Client: The target is a cupin type-2 domain-containing protein from leotiomyceta.

Target sequence: MTHPMSGVQGLPTFTRHITTHNADGIAIFETSDPAKSTPSNSSGAGSLAAEPTWSNFPTSAFGLGYATDHMPPDFNGNGDLATFNKYQEQHPGVVIKGGSVFRAVDMAPGATSPMHRTVSIDYGVILEGEIELELDSGEKRLLKRGDMFVQRGTMHKWKNPSESQPARLVVVQLESKELEVEGKGALKEEFRF

Starting nanobody, numbered sequentially along the chain: QVQLQESGGGLVQAGGSLRLSCTTSGFNFRDYIDSWFRQAPGEEREFVGAISSSGSSTDYADSVKGRFTISRDNAKNTFYLQMNSLKTEDTAVYYCARFPPLAMGSDNLVWGQGTQVTVSS

This is the structural model for those sequences.
């Protein structure tokens, strides 16, 4: 079920803005909505410009910013916008094969992820609060607001260690080639409990 | 609302096989981890195995490796536990569970109601 706002309490609201082109190739803000413009339809992309489209869970929320089925994307005919509209109805997975995902992740106090790996490169920033990044080496780093992270297909776990403060990160994930490790073979998608 | 329903439990002789199914609905995120747990009387619920939504990643408890296989049929919104070479020690209530892989701890798993598996000698 998608929602117009994050279910994680105590974080600021924010908006997504999408640019496009008019018939003359001049850059404009996207204001179109196949069904109906949002109350902020003057902000561009219509319903796409308000907040990200949220999937809410008990201690976390995932806000879809954008998604593409392939890279490089093809803007001709607005096919990428049509694809993104479909993903707003059914959110993409963590990584789209051949494509891209831009997502916000909100974590309530004490929230955690499983230890897992995706076959991807992930570019992200901590926007609010602090989030611990643990690797399967046992190494941990507490990432603070404004810190950048780059995950090169690494086995990892996220945790909001605060007992009282929520946290937010944003991330772009792109499929990578599998890393081959001598004696182990390819490191594939994996999760641990 | 996310719902999970197990089926396929029953009585089977040691050495036999049984296939459990878990039908899911109400989940609108394309990436998730589907899992099986079991609980014998008087014991804690223990992990049995899990599979990623793509089917490309699986994990199993040591006690079941080589005997149990998790698979999925995404067109039917169903995942399975194929149990072979069953032992009396496998007797338990088996639960299916689902969570997204990104930011959910085990406390946020959505659970089925459980199905009894009994392995007789």
């Amino acid at each position: 079920m998608t929602h117009p706002m994050s279910g994680v309490q105590g974080l600021p609201t924010f908006t997504r803005h999408i640019t496009t082109h008019n018939a003359d190739g001049i850059a404009i803000f996207e204001t179109s909505d196949p069904a109906k413009s949002t109350p902020s339809n003057s902000s561009g992309a219509g319903s796409l410009a308000a907040e990200p489209t949220w999937s809410n869970f008990p201690t976390s929320a995932f806000g879809l910013g954008y998604a593409t089925d392939h890279m490089p994307p093809d803007f001709n005919g607005n096919g990428d916008l049509a694809t993104f509209n479909k993903y707003q109805e059914q959110h993409p997975g963590v990584v789209i094969k051949g494509g891209s995902v831009f997502r916000a992740v909100d974590m309530a106090p004490g929230a955690t992820s499983p230890m897992h790996r995706t076959v991807s490169i992930d570019y992200g920033v901590i926007l609010e609060g602090e989030i611990e990044l643990e690797l399967d080496s046992g190494e941990k780093r507490l990432l603070k607001r404004g810190d950048m992270f780059v995950q090169r297909g690494t086995m990892h776990k996220w945790k909001n260690p605060s007992e009282s403060q929520p946290a937010r990160l944003v991330v772009v994930q792109l499929e990578s080639k599998e890393l081959e490790v001598e004696g182990k073979g390819a490191l594939k998608e994996e999760f641990r409990f | 609302q996310v719902q999970l329903q197990e089926s396929g439990g029953g009585l089977v002789q040691a050495g036999g096989s049984l296939r459990l199914s878990c039908t899911t609905s109400g989940f609108n995120f394309r990436d998730y981890i589907d899992s099986w747990f079991r609980q014998a009387p008087g014991e804690e619920r223990e992990f049995v195995g899990a599979i990623s939504s793509s089917g490309s990643s699986t994990d199993y408890a040591d006690s079941v490796k080589g005997r149990f296989t998790i698979s999925r049929d995404n067109a039917k919104n169903t995942f399975y536990l194929q149990m072979n070479s069953l032992k009396t020690e496998d007797t338990a209530v088996y639960y299916c569970a689902r969570f997204p892989p990104l930011a959910m701890g085990s406390d946020n798993l959505v659970w089925g109601q459980g199905t009894q598996v009994t392995v007789s000698s």

Consultant: All the structures and outcomes here are computed predictions, with nothing measured at the bench.

Client: The first step is Met104Leu in the binder's CDR3, where methionine makes a backbone-to-backbone hydrogen bond with target Thr112. How does it fare?

Consultant: It scores level with the start, which remains the parent, the design each step builds on. Leucine lies against target Ser113, Pro114 and Phe193 but lacks the hydrogen bond, so the changes may cancel.

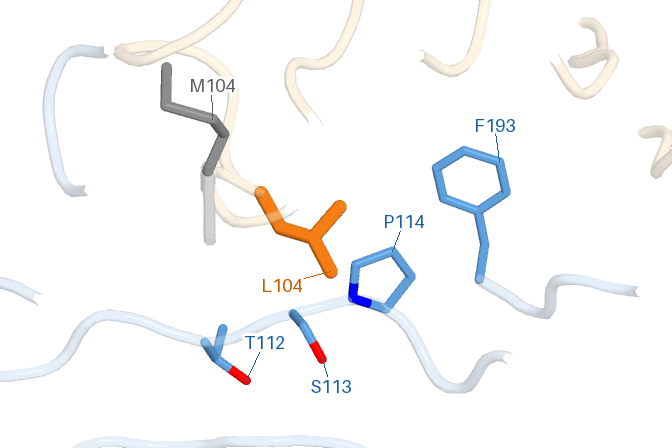
Met104Leu near target Thr112, Ser113, Pro114 and Phe193, with the old side chain gray, the new one orange and target residues blue. Dashes in these pictures mark polar contacts in a single prediction; only those that persist from model to model count as bonds in the text.

Client: What about Pro100Leu? This CDR3 proline rests against target Phe57 and Phe62.

Consultant: It scores below the parent and is dropped. The binder can no longer be placed reliably, so new contacts are unknown. Proline's rigid ring may shape the loop to fit those aromatics.

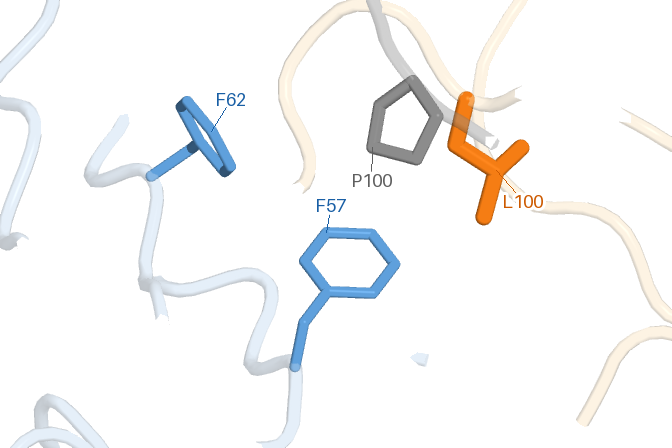
Pro100Leu with target Phe57 and Phe62.

Client: In CDR2, Ser56 hydrogen-bonds to target Glu189. What does Ser56Arg do?

Consultant: It outperforms the parent in silico and is kept. Arginine lies against target Lys188, a pairing of like charges that doesn't explain the gain. Attraction to the neighboring Glu189 might contribute.

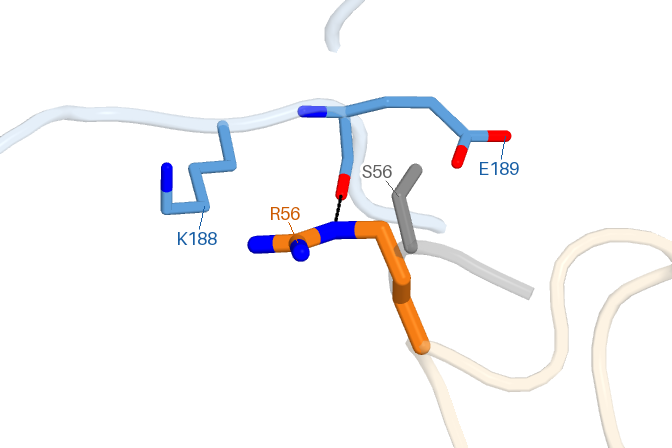
Ser56Arg beside target Lys188 and Glu189.

Client: Next come Ala50Leu and Ala103Asn together. Binder Ala50, in CDR2, contacts target Phe193, while Ala103, in CDR3, grazes target Ser60, Phe62 and Thr112 through Pro114.

Consultant: The pair scores far below the parent, so both alanines stay. No dependable binding arrangement emerges. Either larger side chain could crowd the interface, but their effects can't be separated.

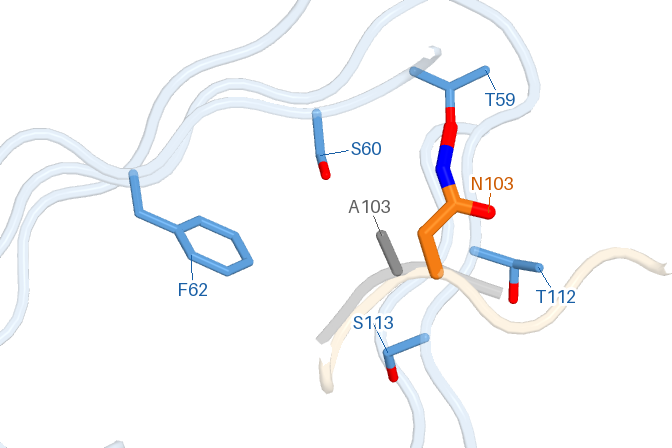
Ala103Asn with target Thr59, Ser60, Phe62, Thr112 and Ser113.

Client: And Ala103Gly alone, at that same lightly touching binder position?

Consultant: It underperforms in silico and is set aside. Glycine skims most of the same patch, but contacts shift elsewhere: binder Phe99 gains target Pro114, for instance, while binder Pro101 and Leu102 lose target Phe191 and His116, respectively. Glycine's flexibility may loosen CDR3.

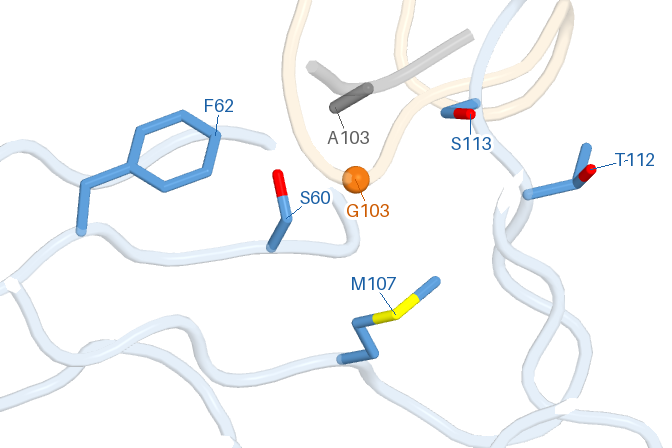
Ala103Gly with target Ser60, Phe62, Met107, Thr112 and Ser113.

Client: Phe99Arg changes a CDR3 residue that has no consistent contact with the target. What happens?

Consultant: This variant scores above the parent and replaces it. Arginine only brushes target Phe193, and binder Tyr32 now meets target Phe57. The benefit may be indirect, with a flexible side chain letting the loops settle better than a bulky ring does.

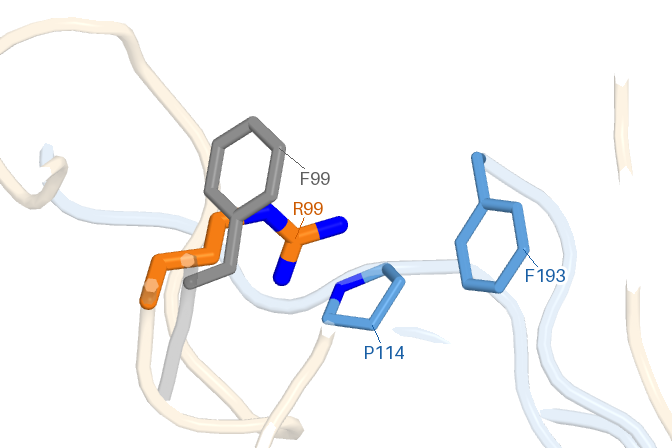
Phe99Arg near target Pro114 and Phe193.

Client: What about Ser52Phe with Arg99Tyr? Ser52, in CDR2, lightly touches target Glu189, Phe191 and Phe193, and binder Arg99 has that glancing contact with Phe193.

Consultant: Together they underperform badly in silico, and neither is kept. The binder's placement becomes uncertain. Two added rings may overfill the space around target Phe193, though either mutation could be responsible.

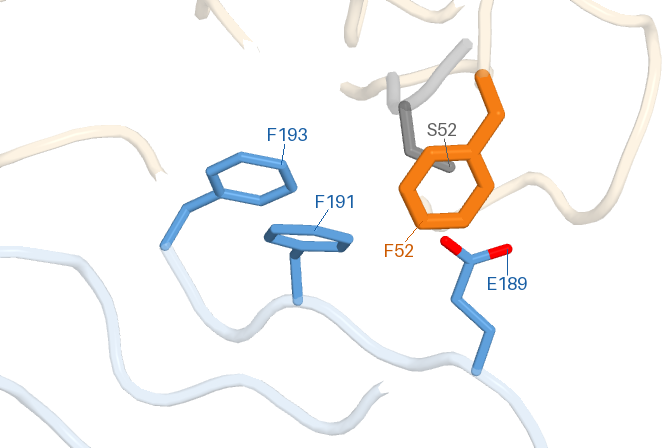
Ser52Phe with target Glu189, Phe191 and Phe193.

Client: The next step is Met104Ala. In this parent, methionine has its backbone bond to target Thr112 and sits against Thr112, Ser113 and Pro114.

Consultant: Alanine scores above methionine and is carried forward. It preserves all those contacts, and binder Arg30 picks up target Tyr87. Since leucine brings no gain, the likely reading is that this site relies on a close backbone approach, which a small side chain makes easier.

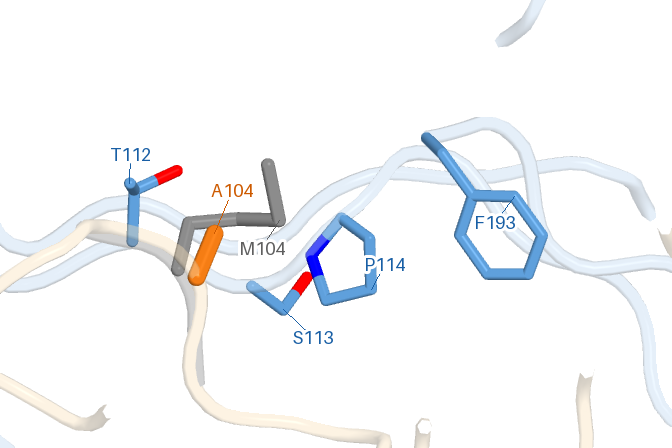
Met104Ala with target Thr112, Ser113, Pro114 and Phe193.

Client: In CDR1, Arg30 lies along target Tyr87, Gln90 and Pro92, and its backbone bonds to that of His91. How does Arg30Trp do?

Consultant: It scores far below the parent, so arginine stays. Tryptophan contacts target His91, Pro92 and Gly93, but the backbone bond disappears, as do those from binder Phe27 and Asn28 to target Gln90 and His91. The broad ring probably pushes CDR1 out of alignment with this target loop.

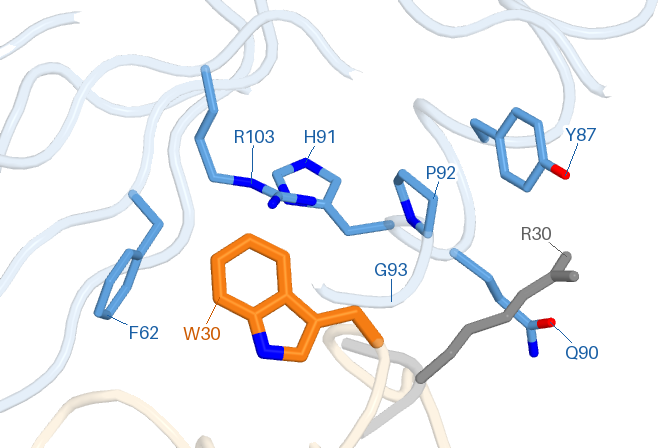
Arg30Trp with target Tyr87, Gln90, His91, Pro92 and Gly93.

Client: And Ser52Asn, where the binder's serine just reaches target Glu189, Phe191 and Phe193?

Consultant: It roughly ties, leaving the parent unchanged. Asparagine hydrogen-bonds to target Glu189 and leans on Phe191. The cost of taking a polar amide out of water may offset those contacts.

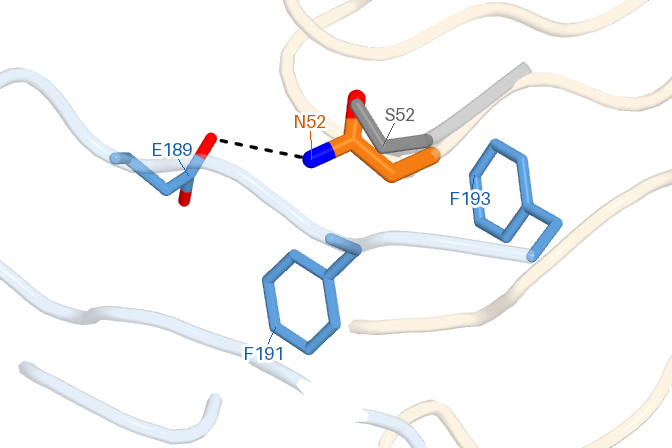
Ser52Asn beside target Glu189, Phe191 and Phe193.

Client: Its CDR2 neighbor Ile51 makes only faint contact with target Phe193. What comes of Ile51Tyr?

Consultant: It underperforms by a wide margin in silico and is discarded. Tyrosine's contact is just as faint, while binder Phe27 loses its bond to target Gln90 and binder Arg30 leaves target Tyr87. This position usually faces a nanobody's core, so a larger residue might distort the loops from beneath.

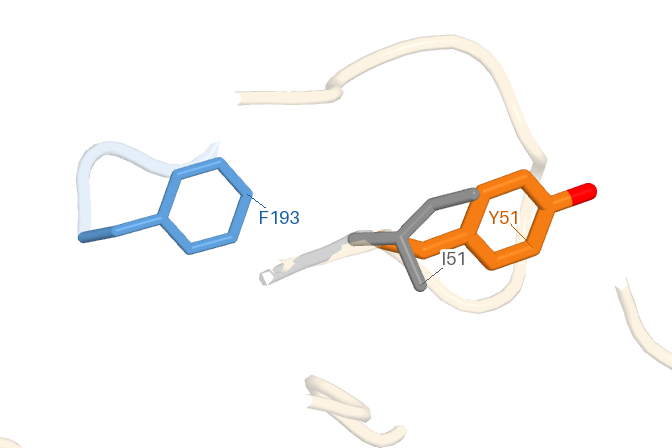
Ile51Tyr with target Phe193.

Client: Now Ser52Asn is paired with Pro101Leu. The serine skims target Glu189, Phe191 and Phe193, and the CDR3 proline sits against Phe191.

Consultant: The combination outperforms the parent in silico, and both mutations are kept. Asn52 rests on target Phe191, while Leu101 grazes target Val94, Pro114 and Phe191. Binder Asp31 gains target Val94, and binder Ser35 and Phe37 gain Phe193, although binder Arg56 and Ser57 lose Lys188 and Phe193, respectively. Ser52Asn alone is neutral, so leucine seems necessary, by itself or with asparagine, perhaps letting the target's tail reseat.

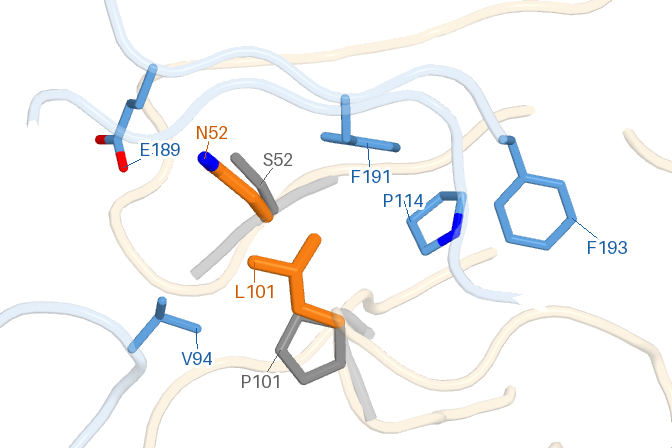
Pro101Leu and Ser52Asn with target Val94, Pro114, Glu189, Phe191 and Phe193.

Client: What about Asp59Glu in CDR2? The aspartate touches target Phe191 and Phe193 and hydrogen-bonds to the latter's backbone.

Consultant: Glutamate scores far below aspartate and isn't kept. It still touches target Phe193, but without the hydrogen bond or the Phe191 contact, and binder Phe37 and Arg99 both lose Phe193. The charge is the same, so the extra length is the likely problem.

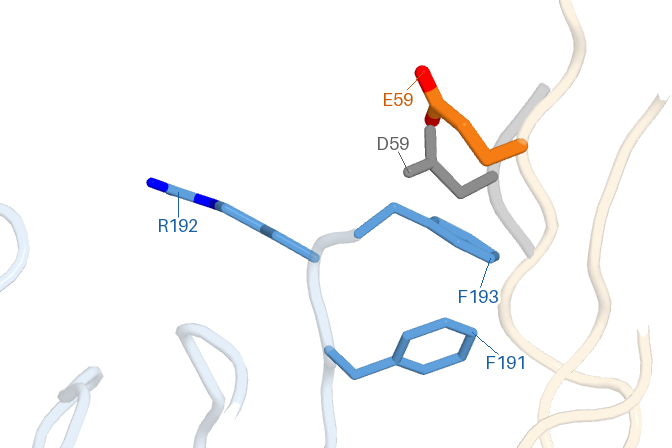
Asp59Glu near target Phe191, Arg192 and Phe193.

Client: Binder Arg99 now rests against target Phe193. How does Arg99Trp compare?

Consultant: It underperforms heavily in silico, and arginine remains. Tryptophan also meets Phe193, but binder Ala104 loses its backbone bond to target Thr112 and its contacts with Thr112 and Ser113. A ring here may displace CDR3, which also fits the phenylalanine and tyrosine variants.

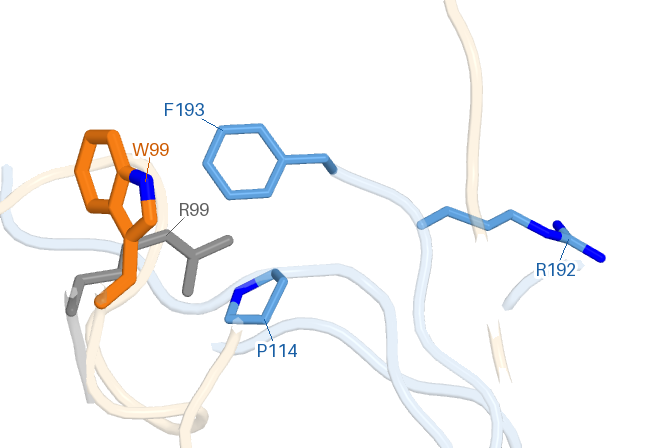
Arg99Trp with target Pro114, Arg192 and Phe193.

Client: Phe29, in CDR1, contacts the target's Phe62 and Arg103. What does Phe29Gln do?

Consultant: The two score about the same, and the parent stands. Glutamine hydrogen-bonds to target Ser55 and lies against Phe57, apparently making up for the lost aromatic contacts.

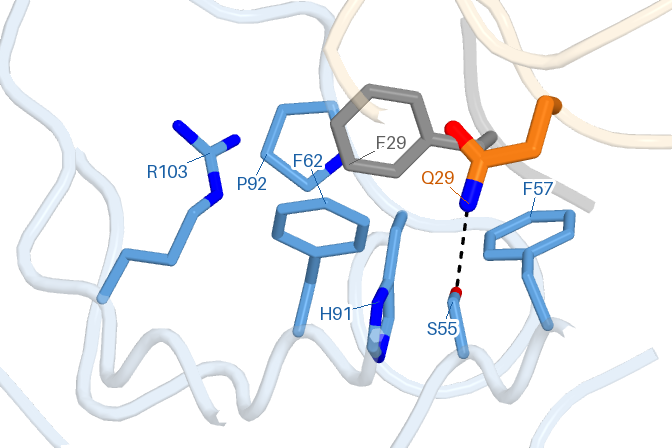
Phe29Gln with target Ser55, Phe57, Phe62 and Arg103.

Client: And Ser35Ile? This serine, at the end of CDR1, touches target Phe193.

Consultant: That step scores far below the parent, so serine stays. Isoleucine makes no lasting target contact, binder Asp59 loses its hydrogen bond to Phe193, and binder Arg99 loses that residue too. A branched side chain probably disturbs the space the ring occupies, despite being more hydrophobic.

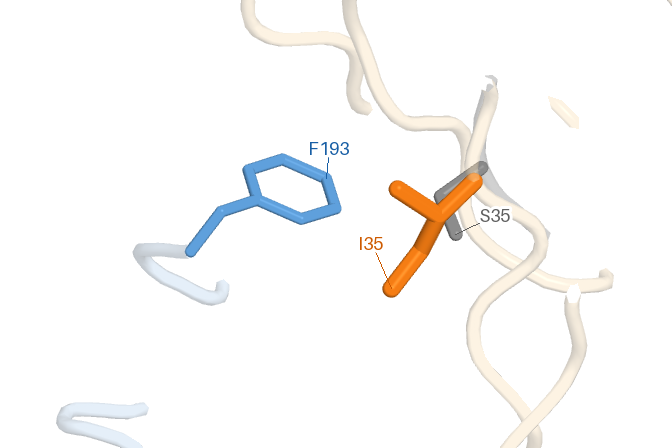
Ser35Ile with target Phe193.

Client: Which design comes out best overall?

Consultant: The one carrying Ser52Asn, Ser56Arg, Phe99Arg, Pro101Leu and Met104Ala. It scores far above the start, with a confidently predicted interface in which binder Arg56 forms a salt bridge to target Glu189.

Final sequence: QVQLQESGGGLVQAGGSLRLSCTTSGFNFRDYIDSWFRQAPGEEREFVGAINSSGRSTDYADSVKGRFTISRDNAKNTFYLQMNSLKTEDTAVYYCARRPLLAAGSDNLVWGQGTQVTVSS

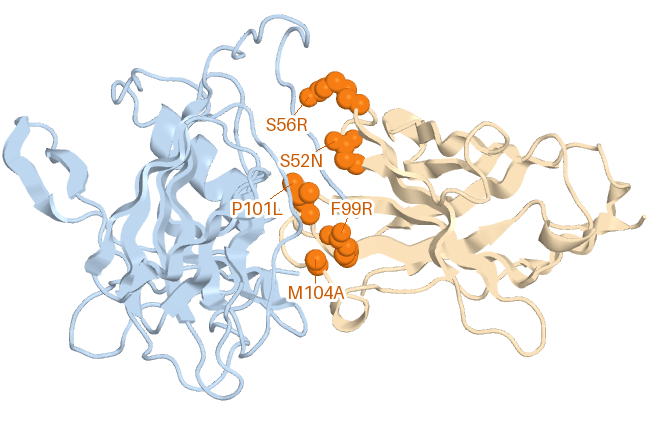
The final complex, with the target pale blue, the binder pale orange and side chains that differ from the start as orange spheres.

Client: So what does this target want from a binder?

Consultant: The predictions favor a close-fitting cradle for the target's Phe191 and Phe193, formed by binder Ile33, Ser35, Phe37, Phe47, Ala50, Asn52, Ser57, Asp59 and Arg99. They prefer a small residue at 35, the shorter acid at 59 and arginine over a ring at 99. Nearby, binder Ser54 and Arg56 offer target Glu189 a hydrogen bond and a positive charge.

In CDR3, they favor rigid Pro100 against target Phe57, Leu101 when paired with Asn52, and alanines at 103 and 104, with the backbone bond to target Thr112 intact. Binder Leu102 supplies hydrophobic contact with target Phe62, Val94 and His116. In CDR1, Asn28, Arg30 and Asp31 follow the target from Tyr87 to Val94, while position 29 accepts phenylalanine or glutamine.

They disfavor large rings at binder positions 30, 51 and 99, leucine at 100, glycine at 103 and extra bulk at 35 or 59. Such mutations often cost contacts elsewhere, so a side chain is best judged by what its neighbors keep as well as by what it touches.